The target is a cupin type-2 domain protein from Pseudomonadota, and the sequence may be one domain of it.

Target sequence: MAESLSKSTASAGDAATDASPTKFSHVRPQDTAFVDQGLRDFFLYRDLGIAEATGGKLLVQLVKANQPPEQGTGWHRHEAQFHVVLMLKGWARFMYEDKETLVATGDCVHQRPGITHFLFDYSPDMEYLEIVGPADFGTVGVEGPCAVPAVTPWPADRDAA

The binder is a 63-residue minibinder, starting from: NSNPNYSRDEQMFIALARAARKYLRAMKKAEKEKDGKKRQELKDKAWAKFMKRLQQIFDRYLQ

Structure prediction before any mutation:
């Protein structure tokens, strides 16, 4: 007896047998919190469930300022095949190779594979969305091609936005 | 298209940037709402649309 209740559209070649373990994921703001257990201790990180949902193909997380910029990230590169930064609040100053780049709210940055960079300065309200593939990318400290500009001191509490 | 990886990656970046801009516009509009409960509902809706759009972009460009 055929199951007449099936609403599958697989009859049109929509079979999912070759599908990865990619899952639907919907993470609301109240479902997670910013935590201090990410790559940099001066940032807070909020996982959005995409690494698990994609079986490790992508890490998608929010990154926000936690502590003032002192040493920054140092010169480094990521062992990543895809890396995008979408600035959602505030700003950050990066060195990409020997070029200073101000990344402001609304900017989208493609960090090409292997680019040497240094996040050295950021606003107190900095928050960006980071998309990286694979999710378990490595990070390697390197010597940089040049000196890094001075950081911007954070203002007193009455000047904080 | 002589280098599909570059074209596909560029299209993906453009889609992500557009999604982020739409989210930011919706958040800015939500901040204008004076009722705190309704303002939070608008923010939650904007976030949900943003995440859904990201999933659609990932599905399109990571196959």
């Amino acid at each position: 007896m055929a199951e007449s209740l099936s609403k599958s559209t697989a009859s049109a070649g929509d079979a999912a047998t070759d599908a990865s373990p990619t899952k639907f994921s919907h993470v609301r703001p109240q479902d997670t919190a910013f935590v201090d257990q990410g790559l940099r201790d001066f940032f807070l990180y909020r996982d959005l469930g995409i690494a698990e949902a994609t079986g490790g193909k992508l890490l998608v997380q929010l990154v926000k300022a936690n502590q003032p910029p002192e040493q920054g990230t140092g010169w480094h590169r990521h062992e990543a095949q895809f890396h995008v930064v979408l600035m959602l609040k505030g700003w950050a100053r990066f060195m990409y190779e020997d070029k200073e780049t101000l990344v402001a709210t609304g900017d989208c940055v493609h960090q090409r594979p292997g680019i040497t960079h240094f996040l050295f300065d950021y606003s107190p309200d900095m928050e960006y969305l980071e998309i990286v593939g694979p999710a378990d990318f490595g990070t390697v400290g390197v010597e940089g091609p040049c000196a890094v500009p001075a950081v911007t001191p954070w203002p007193a509490d009455r000047d904080a936005a | 298209n002589s280098n599909p990886n570059y074209s596909r990656d560029e299209q993906m970046f453009i889609a992500l940037a557009r999604a982020a801009r739409k989210y930011l516009r919706a958040m800015k509009k939500a901040e204008k709402e004076k009722d705190g409960k309704k303002r939070q509902e608008l923010k939650d809706k904007a976030w949900a649309k943003f995440m859904k759009r990201l999933q659609q972009i990932f599905d399109r460009y990571l196959q």

The site is a largely hydrophobic stretch of β-strands, including the target's Val60, Phe82, Val84, Leu86, Leu88, Leu129 and Ile131, bordered by loops and helical residues. The binder lays two helices across it. All structures and binding effects here are computed, and none has been measured. Each round alters the best design so far, called the reference.

## Round 1: A20Y and F58L

Binder Ala20, in the first helix, rests on target Leu86. Phe58, in the second, sits among target Ile50, Leu58, Val60 and Ile131. Together, A20Y and F58L are predicted to be severely damaging, leaving no reliable pose. Leucine may underfill that hydrophobic cluster, or tyrosine's hydroxyl may be hard to accommodate.

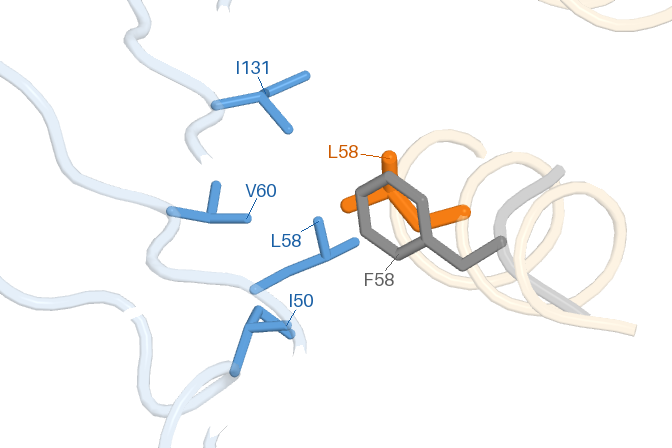
F58L beside target Ile50, Leu58, Val60 and Ile131, with the old side chain gray, the new one orange and target residues blue. Only one of the repeated predictions is pictured each time, with dashes for its possible hydrogen bonds; the text goes by what most predictions agree on, which may be fewer bonds.

## Round 2: D9S and F13V

In the binder's first helix, Asp9 has no steady contact, while Phe13 lies against target Val84 and His110. D9S with F13V is predicted to be beneficial and becomes the reference. Ser9 grazes target Phe82, and Val13 meets Phe82 and His110. Removing either a charge or a bulky ring may help the helix settle.

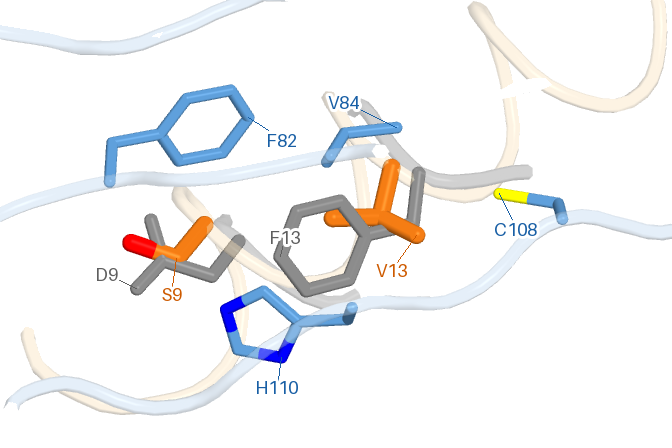
F13V and D9S with target Phe82, Val84, Cys108 and His110.

## Round 3: A17R and K28R

A17R replaces a binder alanine touching target Cys108, and K28R a lysine with no lasting target contact. The pair underperforms in silico and is dropped. Arg17 still meets Cys108, Arg28 finds no partner, and binder Gln55 loses target Ile50. A long, charged side chain at 17 may fit poorly where a methyl sufficed.

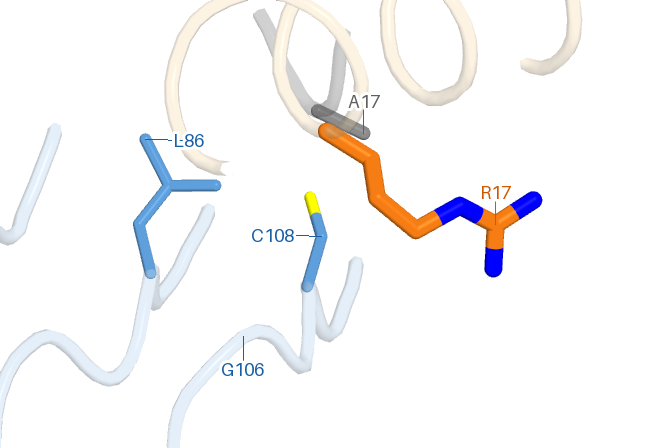
A17R with target Leu86, Gly106 and Cys108.

## Round 4: S9T and Q55T

Binder Ser9 only brushes target Phe82, while Gln55, in the second helix, hydrogen-bonds to the target's Ser25 backbone and touches Ile50. S9T with Q55T is predicted to be neutral, so the reference stays. Thr9 packs against target Phe82 and His110, but the shorter Thr55 loses both partners. A gain and a loss may be cancelling.

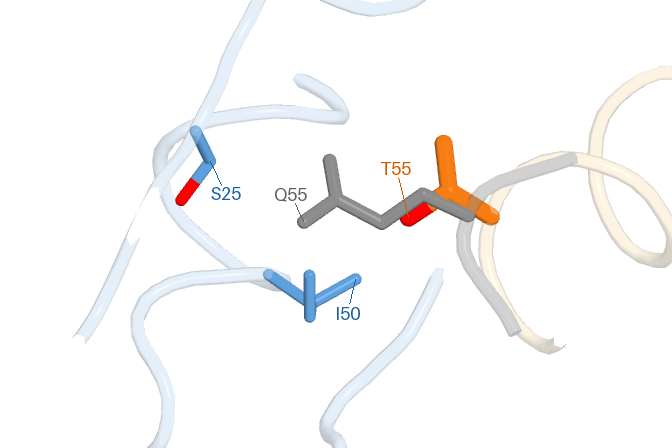
Q55T with target Ser25 and Ile50.

## Round 5: L24I and L54M

Binder Leu24 contacts target Leu88, and Leu54 just reaches target Leu129. L24I with L54M is predicted to be harmful and is set aside. Ile24 adds target Thr105 and Met54 sits against Leu129, but binder Leu16 loses target Phe82 and Val84. The local gains may come at the cost of shifting the first helix.

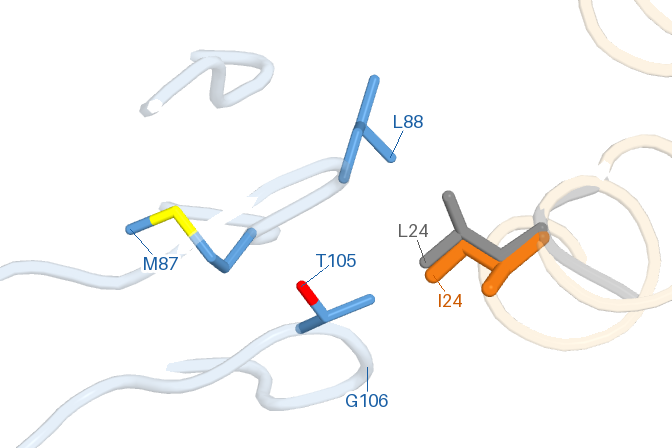
L24I with target Met87, Leu88, Thr105 and Gly106, the old binder laid onto the new pose.

## Round 6: L24M and F58W

L24M alters the binder's contact with target Leu88, and F58W enlarges the ring among target Ile50, Leu58, Val60 and Ile131. The combination is predicted to be strongly deleterious, with no dependable placement on the target. Alongside round 1, this suggests a pocket sized for phenylalanine, although neither round changes position 58 alone.

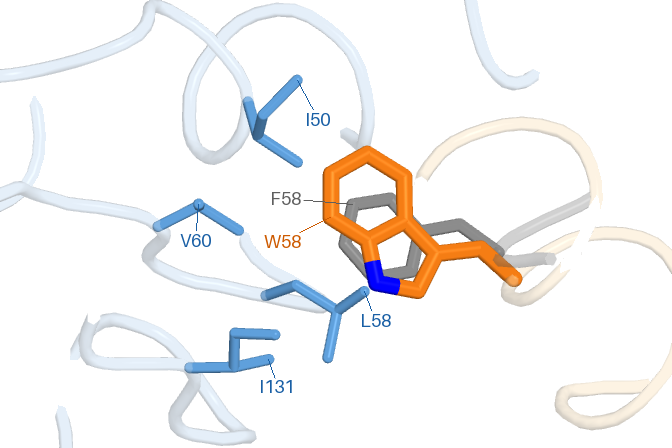
F58W with target Ile50, Leu58, Val60 and Ile131.

## Round 7: R21V

Binder Arg21, in the first helix, makes only a glancing contact with target Gly106. R21V underperforms badly in silico, and no convincing pose remains. So slight a contact does not explain this, though β-branched valine may unsettle the helix.

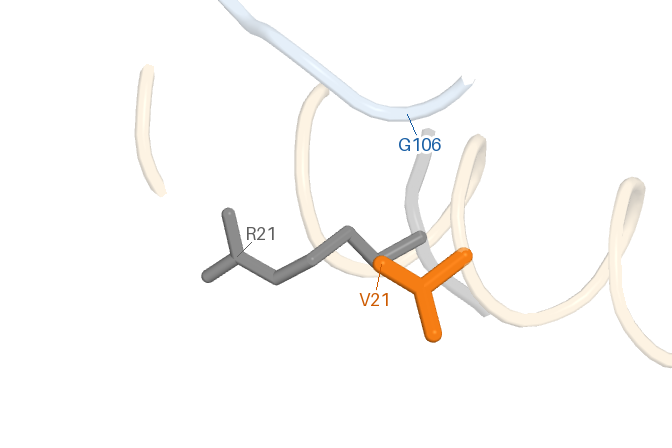
R21V near target Gly106.

## Round 8: D59N and L62F

Binder Asp59 skims target Thr22, and Leu62, in the loop after the second helix, lies on target Lys57 and Leu58. D59N with L62F is predicted to be very harmful and is discarded. Asn59 has no steady partner, Phe62 trades Lys57 for target Phe82, and binder Gln55 loses target Ile50. The ring may draw this end of the binder out of position.

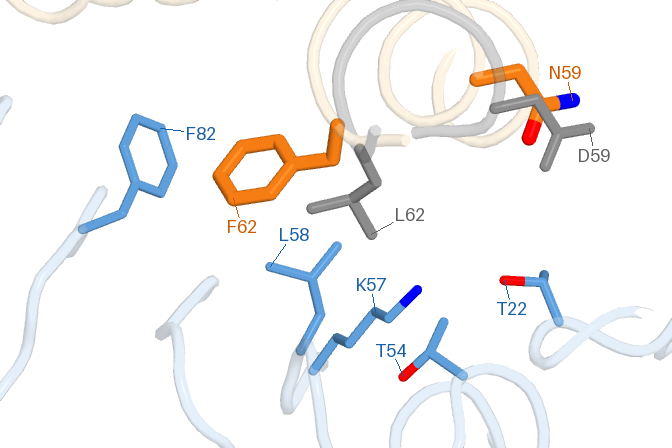
L62F and D59N with target Thr22, Thr54, Lys57, Leu58 and Phe82.

## Round 9: M12R and A20K

Binder Met12 and Ala20 cover target Phe82 and Leu86, respectively. M12R with A20K is predicted to be highly damaging, and the model finds no trustworthy pose. Both changes put positive charge against hydrophobic surface, where shedding water is probably costly.

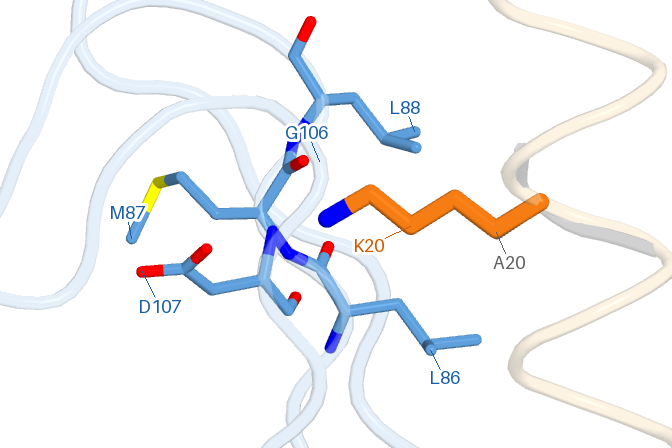
A20K near target Leu86, Met87, Leu88 and Gly106, the variant laid onto the earlier design's pose.

## Round 10: S9N and A20F

S9N and A20F enlarge two small binder residues, one grazing target Phe82 and the other touching Leu86. This variant outperforms the reference in silico and replaces it. Asn9 hydrogen-bonds to the target's Gln81 backbone and packs against Phe82, while Phe20 spans target Leu86, Leu88 and Gly106. Binder Leu24 moves from Leu88 to Gly106, and Trp47 from target Leu48 to Leu88. The new hydrogen bond and the wider hydrophobic cover could both contribute.

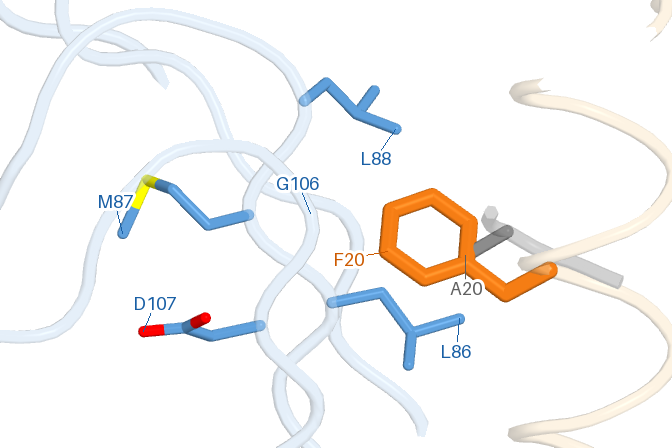
A20F with target Leu86, Met87, Leu88, Gly106 and Asp107.

## Round 11: F20I and F50W

Binder Phe20 covers target Leu86, Leu88 and Gly106, and Phe50, in the second helix, rests on target Leu129. F20I with F50W is predicted to be severely deleterious, giving no credible complex. Isoleucine may lack the ring's reach, or tryptophan may crowd Leu129.

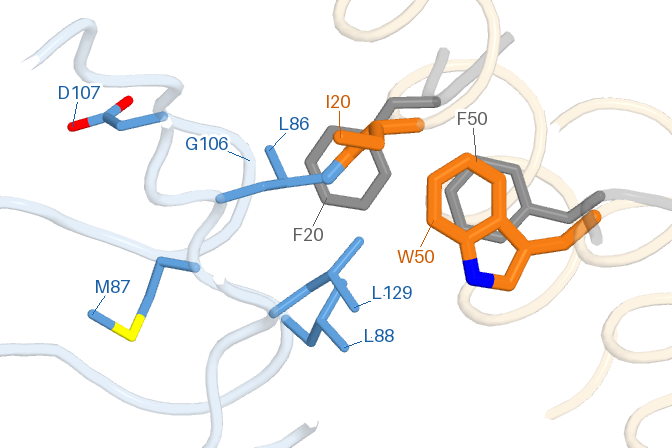
F20I and F50W with target Leu86, Leu88, Gly106 and Leu129.

## Round 12: N9F

N9F replaces the binder asparagine that bonds to the target's Gln81 backbone and touches Phe82. It is predicted to be harmful and is not kept. Phe9 contacts both residues but cannot make the hydrogen bond, and binder Leu62 loses target Thr54. A small polar side chain seems to suit this spot better than a ring.

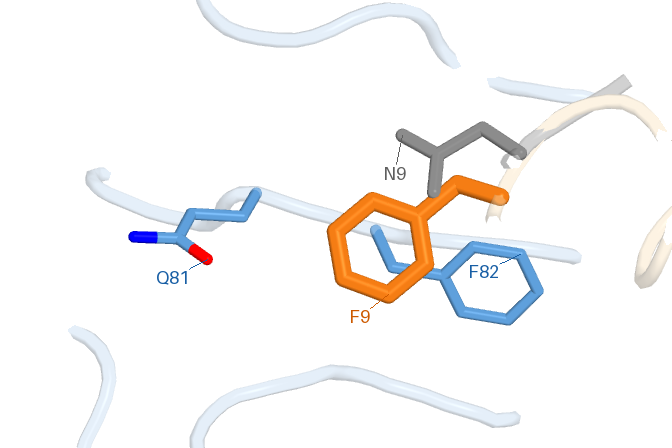
N9F with target Gln81 and Phe82.

## Round 13: D44T

Binder Asp44, in the second helix, has no persistent target contact. D44T is predicted to be tolerated without any gain, and the reference is unchanged. Thr44 finds no partner either, so the position probably lies outside the working interface.

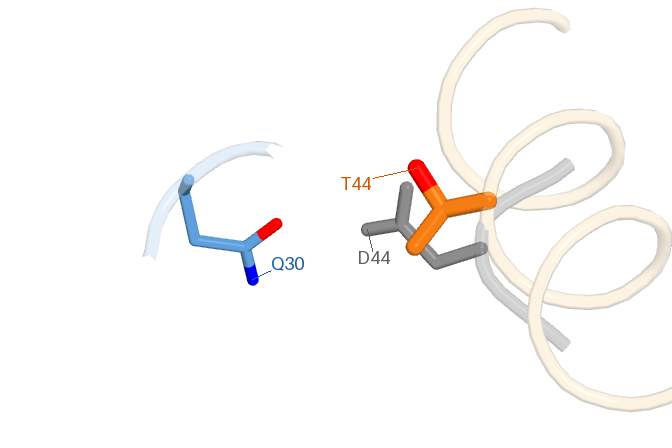
D44T with target Gln30.

## Round 14: V13T

Binder Val13 sits against target Phe82 and His110. V13T is predicted to be advantageous and becomes the reference. Thr13 keeps His110 and exchanges Phe82 for Val84, while binder Trp47 returns from target Leu88 to Leu48. Threonine retains valine's shape, and its hydroxyl may suit the polar histidine, although no hydrogen bond appears.

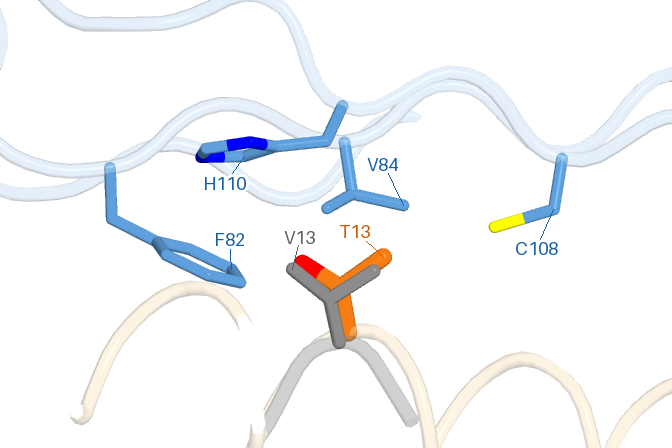
V13T with target Phe82, Val84, Cys108 and His110.

## Round 15: F20V and L62F

Binder Phe20 now touches target Leu86, Met87, Leu88 and Gly106, and binder Leu62 meets target Thr54, Lys57 and Leu58. F20V with L62F underperforms heavily in silico and is rejected. Val20 holds only Leu86, and Phe62 again lands on target Leu58 and Phe82. Binder Leu16 gains Leu86, but Leu24 loses Gly106 and Gln55 stops packing against target Ser25. Both ends of the interface probably suffer.

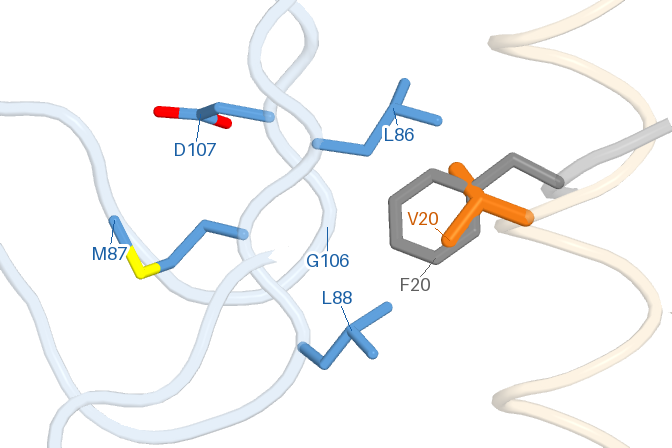
F20V with target Leu86, Met87, Leu88, Gly106 and Asp107.

## Round 16: W47Y and F50Y

In the binder's second helix, Trp47 lies on target Leu48 and Leu62, and Phe50 on target Leu129. W47Y with F50Y is predicted to be very damaging, and no pose is reliable. Both stay aromatic, but their hydroxyls may lack partners among these leucines.

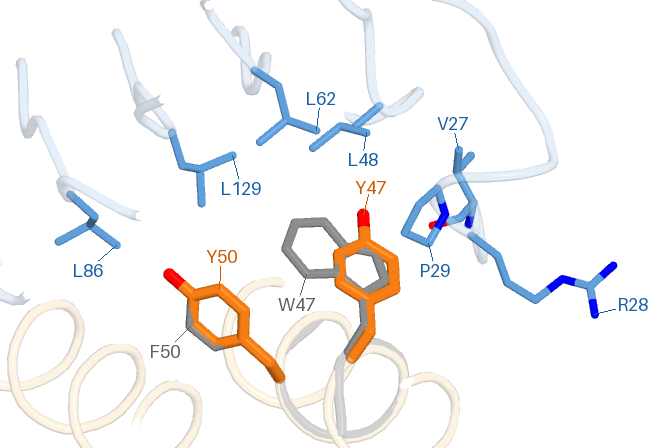
W47Y and F50Y near target Leu48, Leu62, Leu86 and Leu129, the variant laid onto the earlier design's pose.

## Round 17: N9F and F20L

N9F replaces the binder's link to the target's Gln81 backbone, and F20L the ring over target Leu86, Met87, Leu88 and Gly106. The pair is predicted to be deleterious and is dropped. Phe9 touches only target Phe82, and Leu20 keeps Leu86 and Gly106. Binder Thr13, Leu24 and Phe50 lose target Val84, Gly106 and Leu129, respectively. Since N9F alone already underperforms, leucine's share is unclear.

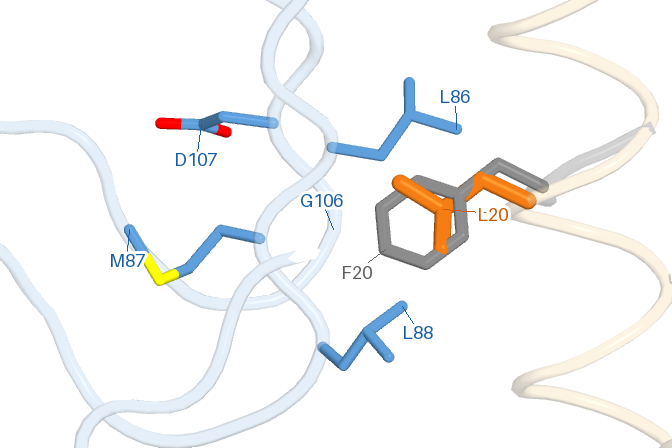
F20L with target Leu86, Met87, Leu88, Gly106 and Asp107.

## Round 18: A17M and F20N

Binder Ala17 touches target Cys108, next to the patch under Phe20. A17M with F20N is predicted to be strongly harmful and is not adopted. Met17 keeps Cys108, while Asn20 touches target Leu86 and hydrogen-bonds to the Met87 backbone, but gives up Leu88 and Gly106. Binder Leu16 gains Leu86, and Leu24 loses Gly106. The bond may not repay the lost hydrophobic cover, or methionine may be too bulky.

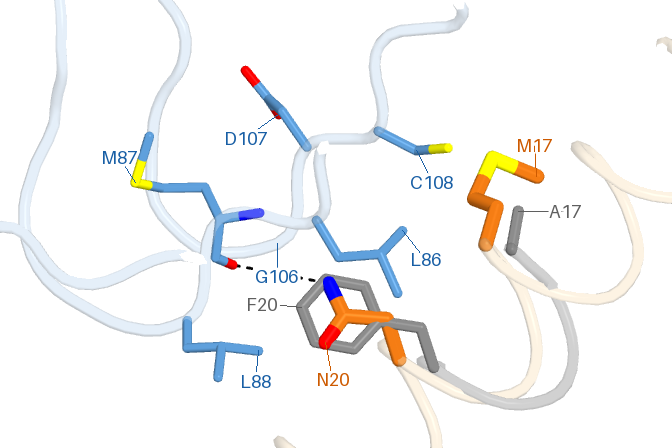
F20N and A17M with target Leu86, Met87, Leu88, Gly106 and Cys108.

## The best design

The round 14 design is the best overall. It carries D9N, F13T and A20F, far outperforms the start in silico, and has a confidently modelled interface.

Final sequence: NSNPNYSRNEQMTIALARAFRKYLRAMKKAEKEKDGKKRQELKDKAWAKFMKRLQQIFDRYLQ

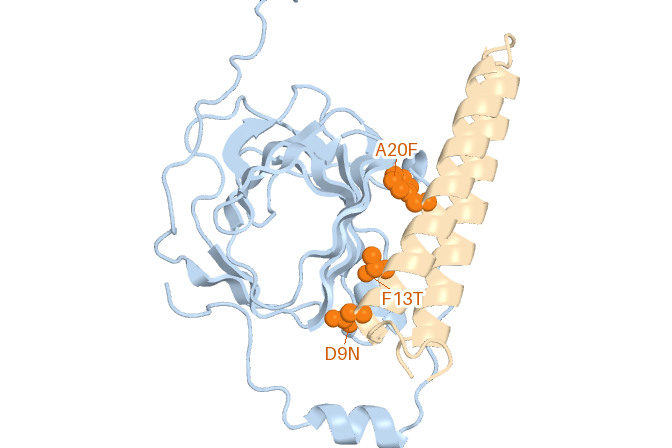
The final complex, with the target pale blue, the binder pale orange and side chains that differ from the start as orange spheres.

## What this target wants

On the binder's first helix, the predictions favor asparagine at 9, bonding to the target's Gln81 backbone, and a compact threonine at 13 beside target His110. Met12 and Leu16 provide hydrophobic cover over target Phe82, Ala17 stays small against Cys108, and Phe20 spreads across Leu86 and Leu88. The case for Phe20 rests on paired changes.

On the second helix, the favored design keeps Trp47, Phe50, Met51 and Phe58 against the target's aliphatic side chains. Gln55 and Asp59 hydrogen-bond to target Ser25 and Thr22, and the binder's Leu62 covers target Thr54, Lys57 and Leu58.

The predictions argue directly against phenylalanine at binder position 9 and valine at 21. Less certainly, because the changes came in pairs, they disfavor charge or unpartnered hydroxyls on the hydrophobic surface, long side chains at 17, resizing the rings at 47, 50 and 58, and phenylalanine at 62.